The target was a bacterial cupin, with the sequence: MSGPLAAQEAKVTELLSKDLTNLPGKEGLMITVEYPPGSSDPIHRHKAHAFVYVLEGSVVMQVRGGKQVTLTPGQTFYEGPDDVHVVGRNASGTKPAKFVVFLVKDKGAPVVVPAQ

The starting antibody Fv, numbered sequentially along each chain, was: VH: QVQLQQPGAELVKPGASVKLSCKASGYTSTFQAIHWVKQRPGRGLEWIGRISLHLGKTAYNEKFKSKATLQVDKPSSTAYMQLSSLTSEDSAVYYCARDNGFYVNAMDYWGQGTTLTVSS VL: QAVVTQESALTTSPGETVTLTCRSSTGAVTEDNYANWVQEKPDHLFTGLIGGTSYRIPGVPARFSGSLIGDKAALTITGGQTEDEAIYFCALFINGLWVFGGGTKLTVL

Structure prediction before any mutation:
Amino acid sequence: MSGPLAAQEAKVTELLSKDLTNLPGKEGLMITVEYPPGSSDPIHRHKAHAFVYVLEGSVVMQVRGGKQVTLTPGQTFYEGPDDVHVVGRNASGTKPAKFVVFLVKDKGAPVVVPAQ
Amino acid sequence: QVQLQQPGAELVKPGASVKLSCKASGYTSTFQAIHWVKQRPGRGLEWIGRISLHLGKTAYNEKFKSKATLQVDKPSSTAYMQLSSLTSEDSAVYYCARDNGFYVNAMDYWGQGTTLTVSS
Amino acid sequence: QAVVTQESALTTSPGETVTLTCRSSTGAVTEDNYANWVQEKPDHLFTGLIGGTSYRIPGVPARFSGSLIGDKAALTITGGQTEDEAIYFCALFINGLWVFGGGTKLTVL
């Protein structure tokens, strides 16, 4: 276990992956992400459309050039294929946060790529 | 640390099938995939495909779709590749390589390879 | 049928900087090809170095770096060492497939 996310590592679980036959070359991927208390992501991007729905706790999210938002359960966030995710962190130093992400992406492409 | 264990060698006859294994240990992540790679002398490396350890979802190089079948046994963290209808062209070293599946698709840890010899 | 091309061999000396390149027959290499660099040492010992063009895999010495230079992916070894003598493969993600280059034999004299 190491990499840009190792210090406050999110727990990622793959839930569902399907080829999208009416969108040639694309797949849908559904994952959950759990942020331990106080955790944050490095700056990253996806080559994907990513749809976030918060399940538990509270998260802070921002894409470059967009508004920083704090999200609670039931709230959503979107990142597009050209967006750079500049803030992704647990809003709490004491409670975990959890969200589901649905991604539409090229088949076999990585979920996350580091960015600067 | 992460290790990928492969048998060292397999000797099989033309026309048979073989099932090669890749046992992963030392995991700390919940989102992993195993790639399979063929190496022949003078031919470099060829990507065969990958399989998600958690869901068993596969992707194949079209060249190998009729030759290789990827499987996983999730409780044992073991990936398998079955090669069918073996010919001398299938004699090679076969590697498994991990990526963490979430992150950059870095083929970070490699097994030591299984040498497959197809000989009558 | 994409082809990935690397220098077949390069020679360097300890302390020198050397750059290995990786070219695609389908066009310029971009961040969307997620270039990987893998080191093969004697007796089939493979170790990942770089993924996603420039992400250095944890535990890999800092002298290894990945980048795009012009329309190619590049592996730069800054201040190469004798233990860096190896074969280096790149792999590019092209049209849903990983394609390996032919490998570069690096000699350190």

All structures and binding outcomes here are predictions, with no experimental measurements behind them.

The first variant was VH S52N+K57H. VH Ser52 had hydrogen-bonded to target Glu14, while VH Lys57 had hydrogen-bonded to target Ser17 and formed salt bridges with Asp19 and Glu27. The pair was predicted to weaken binding greatly. No reliable complex emerged, so the loss of these polar contacts was only a plausible cause.

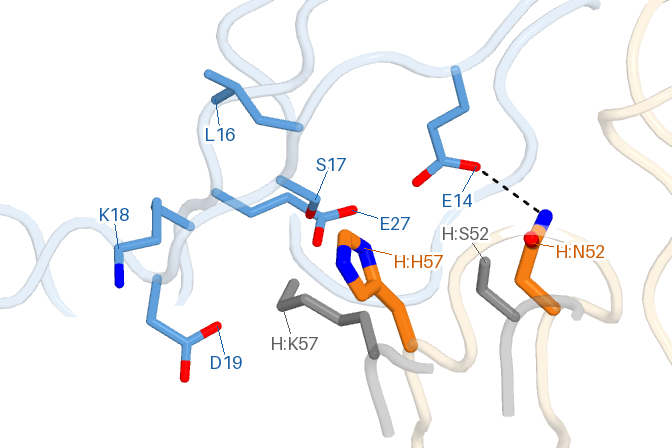
VH S52N+K57H near target Glu14, Ser17, Asp19 and Glu27, with old side chains gray, new ones orange and target residues blue. Only one of the repeated predictions is pictured each time, with dashes for its possible hydrogen bonds; a bond that most other predictions lack is treated as absent in the text.

In VH L55V+N105Y, the original leucine had lain against target Glu14, Leu15 and Leu16, and the asparagine against Pro110. The variant was flagged as probably looser than the current lead, still the starting design. The tyrosine kept the Pro110 contact, but the valine reached only Glu14, suggesting that it was too short to cover this target strand.

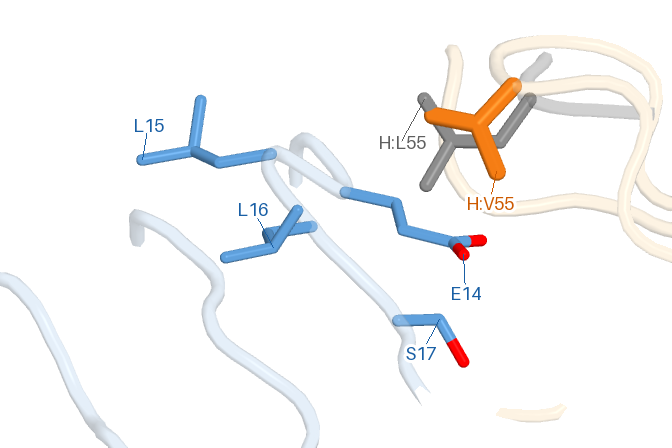
VH L55V beside target Glu14, Leu15 and Leu16.

VH T28I+F102Y altered a threonine with no lasting target contact and a phenylalanine that touched target Val12, Ile31 and Val112. When these mutations were introduced, predicted binding was essentially unchanged. The tyrosine exchanged Ile31 for Val111 and retained a backbone hydrogen bond to Val112, so either ring appeared to suit this hydrophobic patch.

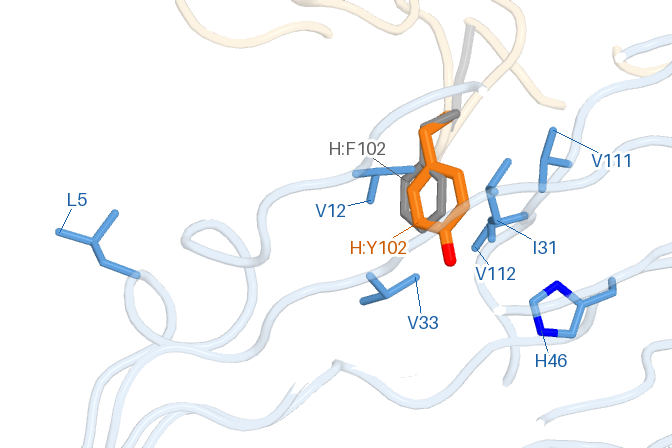
VH F102Y among target Val12, Ile31, Val111 and Val112.

VH K57F with VL Y55A+P58L replaced the salt-bridging lysine, a tyrosine resting on target Pro114, and a proline without a steady partner. The computed verdict was strongly detrimental. The binder could not be placed with confidence, although phenylalanine would be expected to serve poorly beside target Asp19 and Glu27.

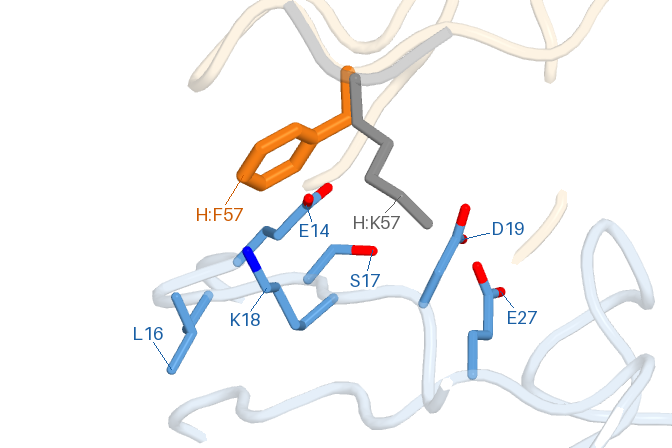
VH K57F near target Ser17, Asp19 and Glu27.

Next came VH F31L+G101E with VL Y34W. The phenylalanine had contacted target Val12, Glu14 and Val111, the glycine had grazed Val111, and the tyrosine had covered Pro110 and Val113. Given these mutations, the binder was expected to bind no differently. The tryptophan added target Lys47 and Ala109, while the leucine lost Val111. The glutamate made a backbone hydrogen bond with Val111 but approached the like-charged Glu14, which lost its bond to VH Ser52. Gains and losses may have cancelled.

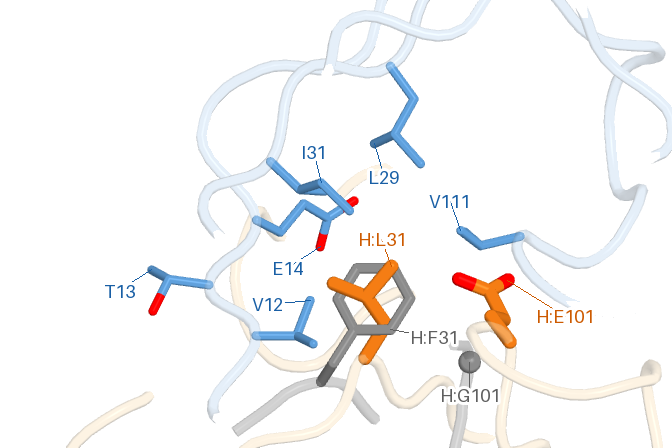
VH F31L+G101E near target Val12, Glu14 and Val111.

The binder then received VH Y103F with VL F93L, where the tyrosine had touched target Val112 and the phenylalanine Gly108 and Ala109. The predicted outcome was a large improvement, and this variant became the current lead. VH Phe103 spread across target Val112, Val113 and Pro114, VH Phe102 gained a backbone hydrogen bond with Val111, and VL Leu93 touched only Gly108. Closer seating against this target loop may have helped, but neither mutation was tested alone.

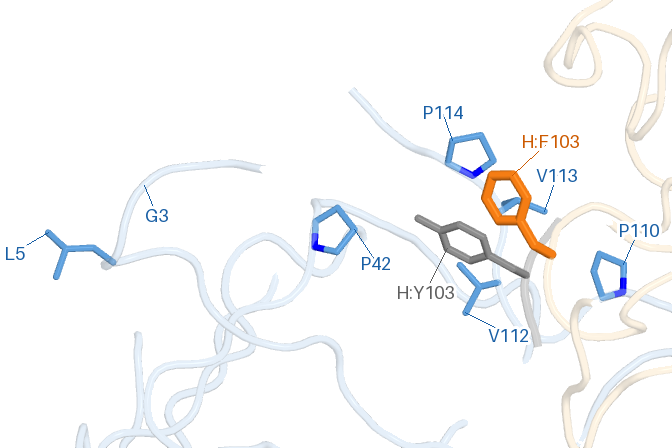
VH Y103F beside target Val112, Val113 and Pro114.

VH K57R+F103G changed the lysine paired with target Asp19 and Glu27, and the ring lying along Val112 to Pro114. The calculations predicted much weaker binding. The arginine preserved both salt bridges, whereas the glycine scarcely reached Val112 and neighbouring VH Phe102 lost its hold on Val111. Glycine may have left the binder loop too flexible, though a cost from arginine could not be excluded.

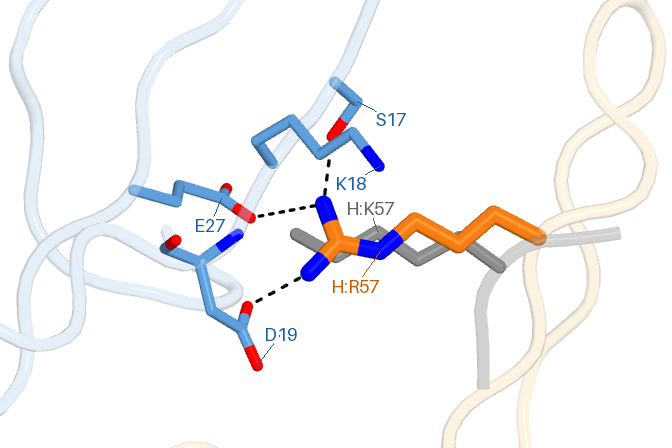
VH K57R with target Ser17, Lys18, Asp19 and Glu27.

VH Q32E+A33L with VL L93F altered two VH residues lacking stable target contacts and reverted the leucine beside target Gly108. This variant registered as probably far looser than the current lead. The restored phenylalanine still touched Gly108 and the new VH residues found no target partner, although VH Phe31 lost target Val12. These modest shifts did not explain so large a decline.

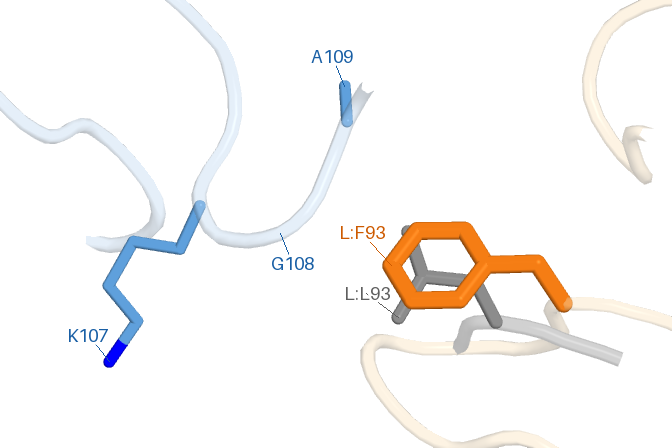
VL L93F beside target Lys107, Gly108 and Ala109.

In VH L55E+V104W, the leucine had contacted target Glu14 and Leu16, and the valine had met Val113 and Pro114 while bonding to the Val112 backbone. With both mutations in the current lead, modelled binding was greatly weakened. No trustworthy structure was obtained, leaving repulsion from Glu14 and crowding by the tryptophan as conjectures.

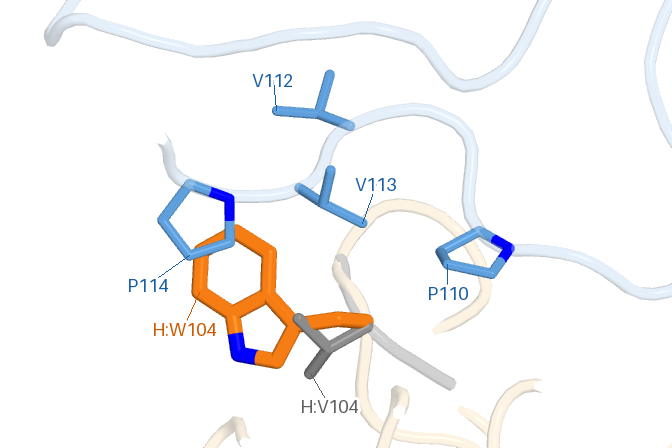
VH V104W near target Pro110, Val112, Val113 and Pro114.

VH T30R+F102L+F103K replaced a threonine hydrogen-bonded to the target Val12 backbone and two rings that together covered Val12 and Val111 to Pro114. The prediction judged it detrimental. The arginine lost that hydrogen bond, the leucine kept its backbone bonds but no longer packed against Val112, and the lysine only brushed the target. Any of these losses could have contributed.

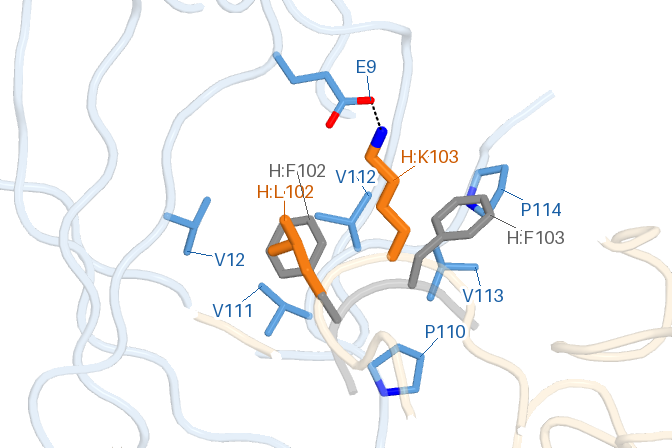
VH F102L+F103K near target Val12, Val111, Val112 and Pro114.

VH H54N+F102Y+M107F involved a histidine that touched target Glu14 and bonded to its backbone, the phenylalanine on Val12, Val111 and Val112, and a methionine with no persistent target contact. So modified, the binder was expected to bind better, and it became the current lead. The asparagine kept the hydrogen bond, the tyrosine reproduced the old ring's contacts, and VH Phe107 had no steady target partner. The contacts offered no clear reason for the gain.

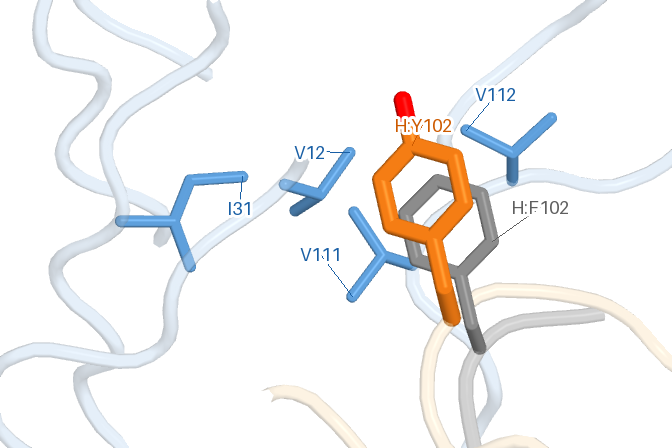
VH F102Y beside target Val12, Ile31, Val111 and Val112.

The next change was VH N54D+L55D, at the asparagine bonded to the target Glu14 backbone and the leucine lying along Glu14 to Leu16. The computed outcome was a decline. Those contacts disappeared, as did the bond from VH Ser52 to Glu14. Both aspartates sat near that target glutamate, making charge repulsion a likely contributor.

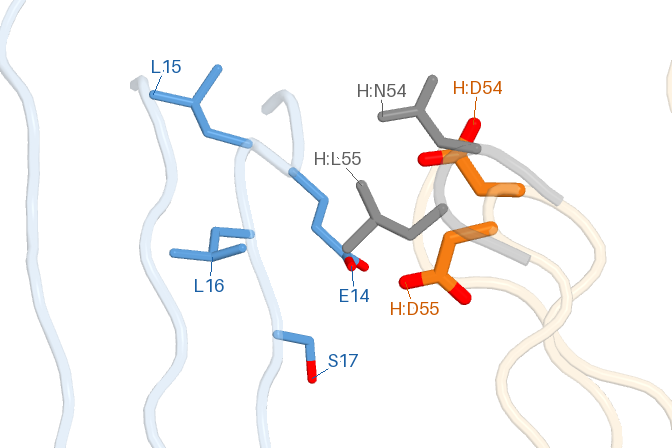
VH N54D+L55D beside target Glu14, Leu15 and Leu16.

VH S29K+F103N exchanged a serine with no steady target contact and the phenylalanine spanning target Val112 to Pro114. The pair was predicted to strengthen binding and was carried forward as the current lead. VH Lys29 lay against target Lys11 and formed a backbone hydrogen bond with Val12. VH Asn103 made little contact, but VL Tyr55 now touched target Pro114 and bonded to its backbone. These additions apparently outweighed the loss of the ring.

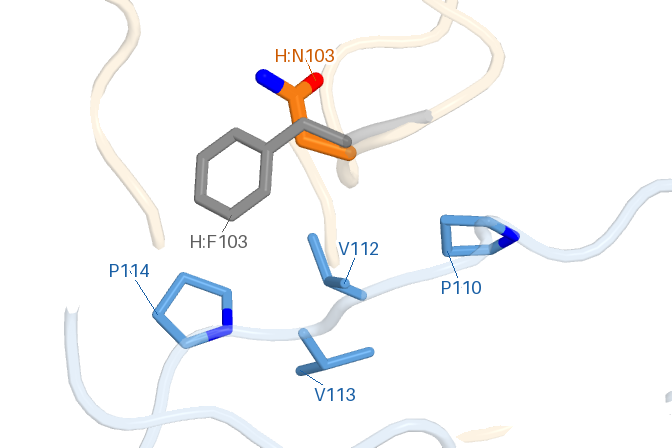
VH F103N near target Pro110, Val112, Val113 and Pro114.

VH K29S+K57Q+G101F removed the lysine at target Lys11 and Val12, the lysine bridging Asp19 and Glu27, and a glycine skimming Pro110 and Val111. It was marked as probably looser than the current lead. The serine lost the strand contacts, and the glutamine held Ser17 but, being neutral, formed no salt bridges. A backbone bond from the phenylalanine to Val111 seemingly failed to compensate.

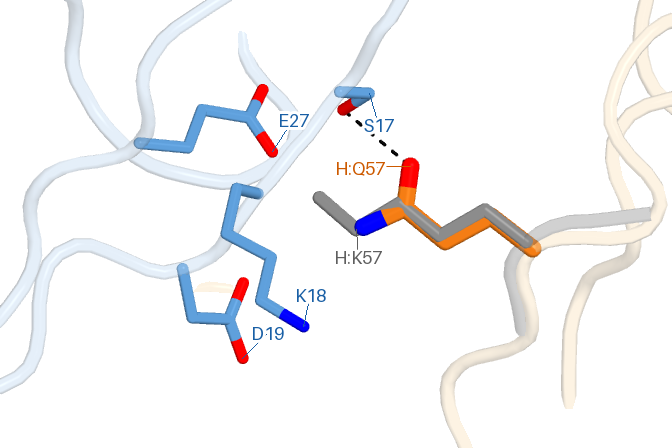
VH K57Q with target Ser17, Lys18, Asp19 and Glu27.

VH Y102D with VL E31D altered the tyrosine on target Val12, Val111 and Val112, and a glutamate in marginal contact with Lys47. When these entered the current lead, predicted binding was weakened. VL Asp31 remained peripheral, while VH Asp102 lost the ring's packing and both backbone bonds to the target loop. A short, charged side chain probably matched the valines poorly.

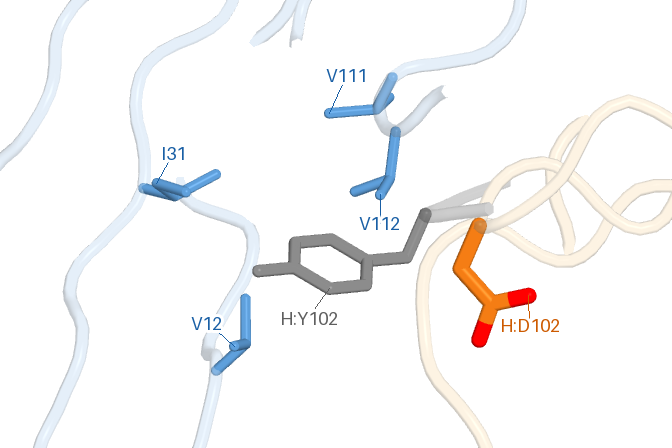
VH Y102D among target Val12, Ile31, Val111 and Val112.

In VH F31S with VL Y34H, the phenylalanine had covered target Val12, Glu14 and Val111, and the tyrosine Lys47, Ala109 and Pro110. The computed verdict was unfavourable. The serine retained only Glu14 and the histidine lost Lys47, suggesting that the smaller side chains buried too little of the target surface.

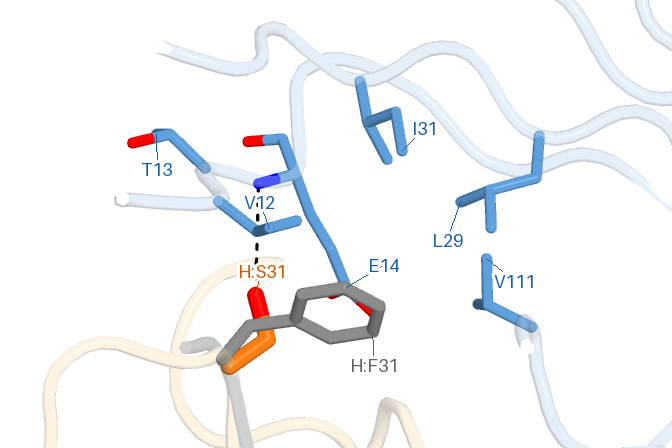
VH F31S near target Val12, Glu14 and Val111.

The best design overall carried VH S29K+H54N+F102Y+Y103N+M107F with VL F93L, and was predicted to bind far better than the starting Fv, with a confidently modelled interface.

Its sequence was: VH: QVQLQQPGAELVKPGASVKLSCKASGYTKTFQAIHWVKQRPGRGLEWIGRISLNLGKTAYNEKFKSKATLQVDKPSSTAYMQLSSLTSEDSAVYYCARDNGYNVNAFDYWGQGTTLTVSS VL: QAVVTQESALTTSPGETVTLTCRSSTGAVTEDNYANWVQEKPDHLFTGLIGGTSYRIPGVPARFSGSLIGDKAALTITGGQTEDEAIYFCALLINGLWVFGGGTKLTVL

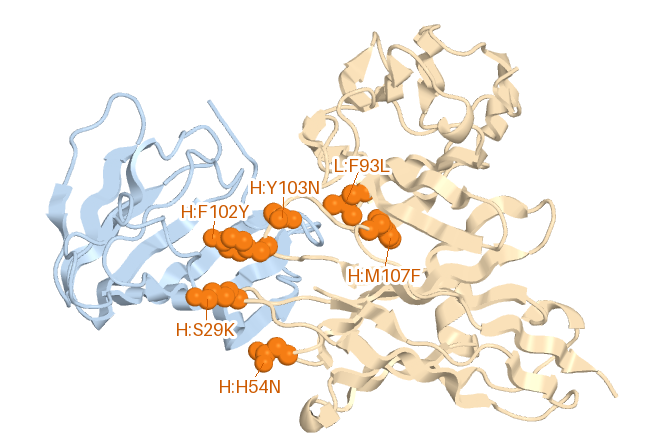
The whole final complex, with the target pale blue, the binder pale orange and side chains that differ from the start as orange spheres.

The predictions favoured a binder that held both the target strand from Lys11 to Asp19 and the loop from Gly108 to Pro114, though every preference was inferred from combined mutations. Along the strand, they favoured lysine at VH 29, a sizeable hydrophobic residue at VH 31, neutral hydrogen-bonding residues at VH 52 and 54, and leucine at VH 55. Lysine at VH 57 complemented target Asp19 and Glu27, and every variant replacing it fared worse.

Against the loop, they favoured an aromatic ring at VH 102, lying on the target valines and bonded to them backbone to backbone. Support came from VH Val104, a large aromatic residue at VL 34, VL Tyr55 and VL Leu93. VH 103 did not require a ring, since both phenylalanine and asparagine appeared in improved variants, although glycine and lysine accompanied declines. The changes to avoid, on these predictions, were acidic residues at VH 54, 55 or 102, loss of the positive charge at VH 57, small side chains at VH 31 or 55, and possibly added bulk at VH 104.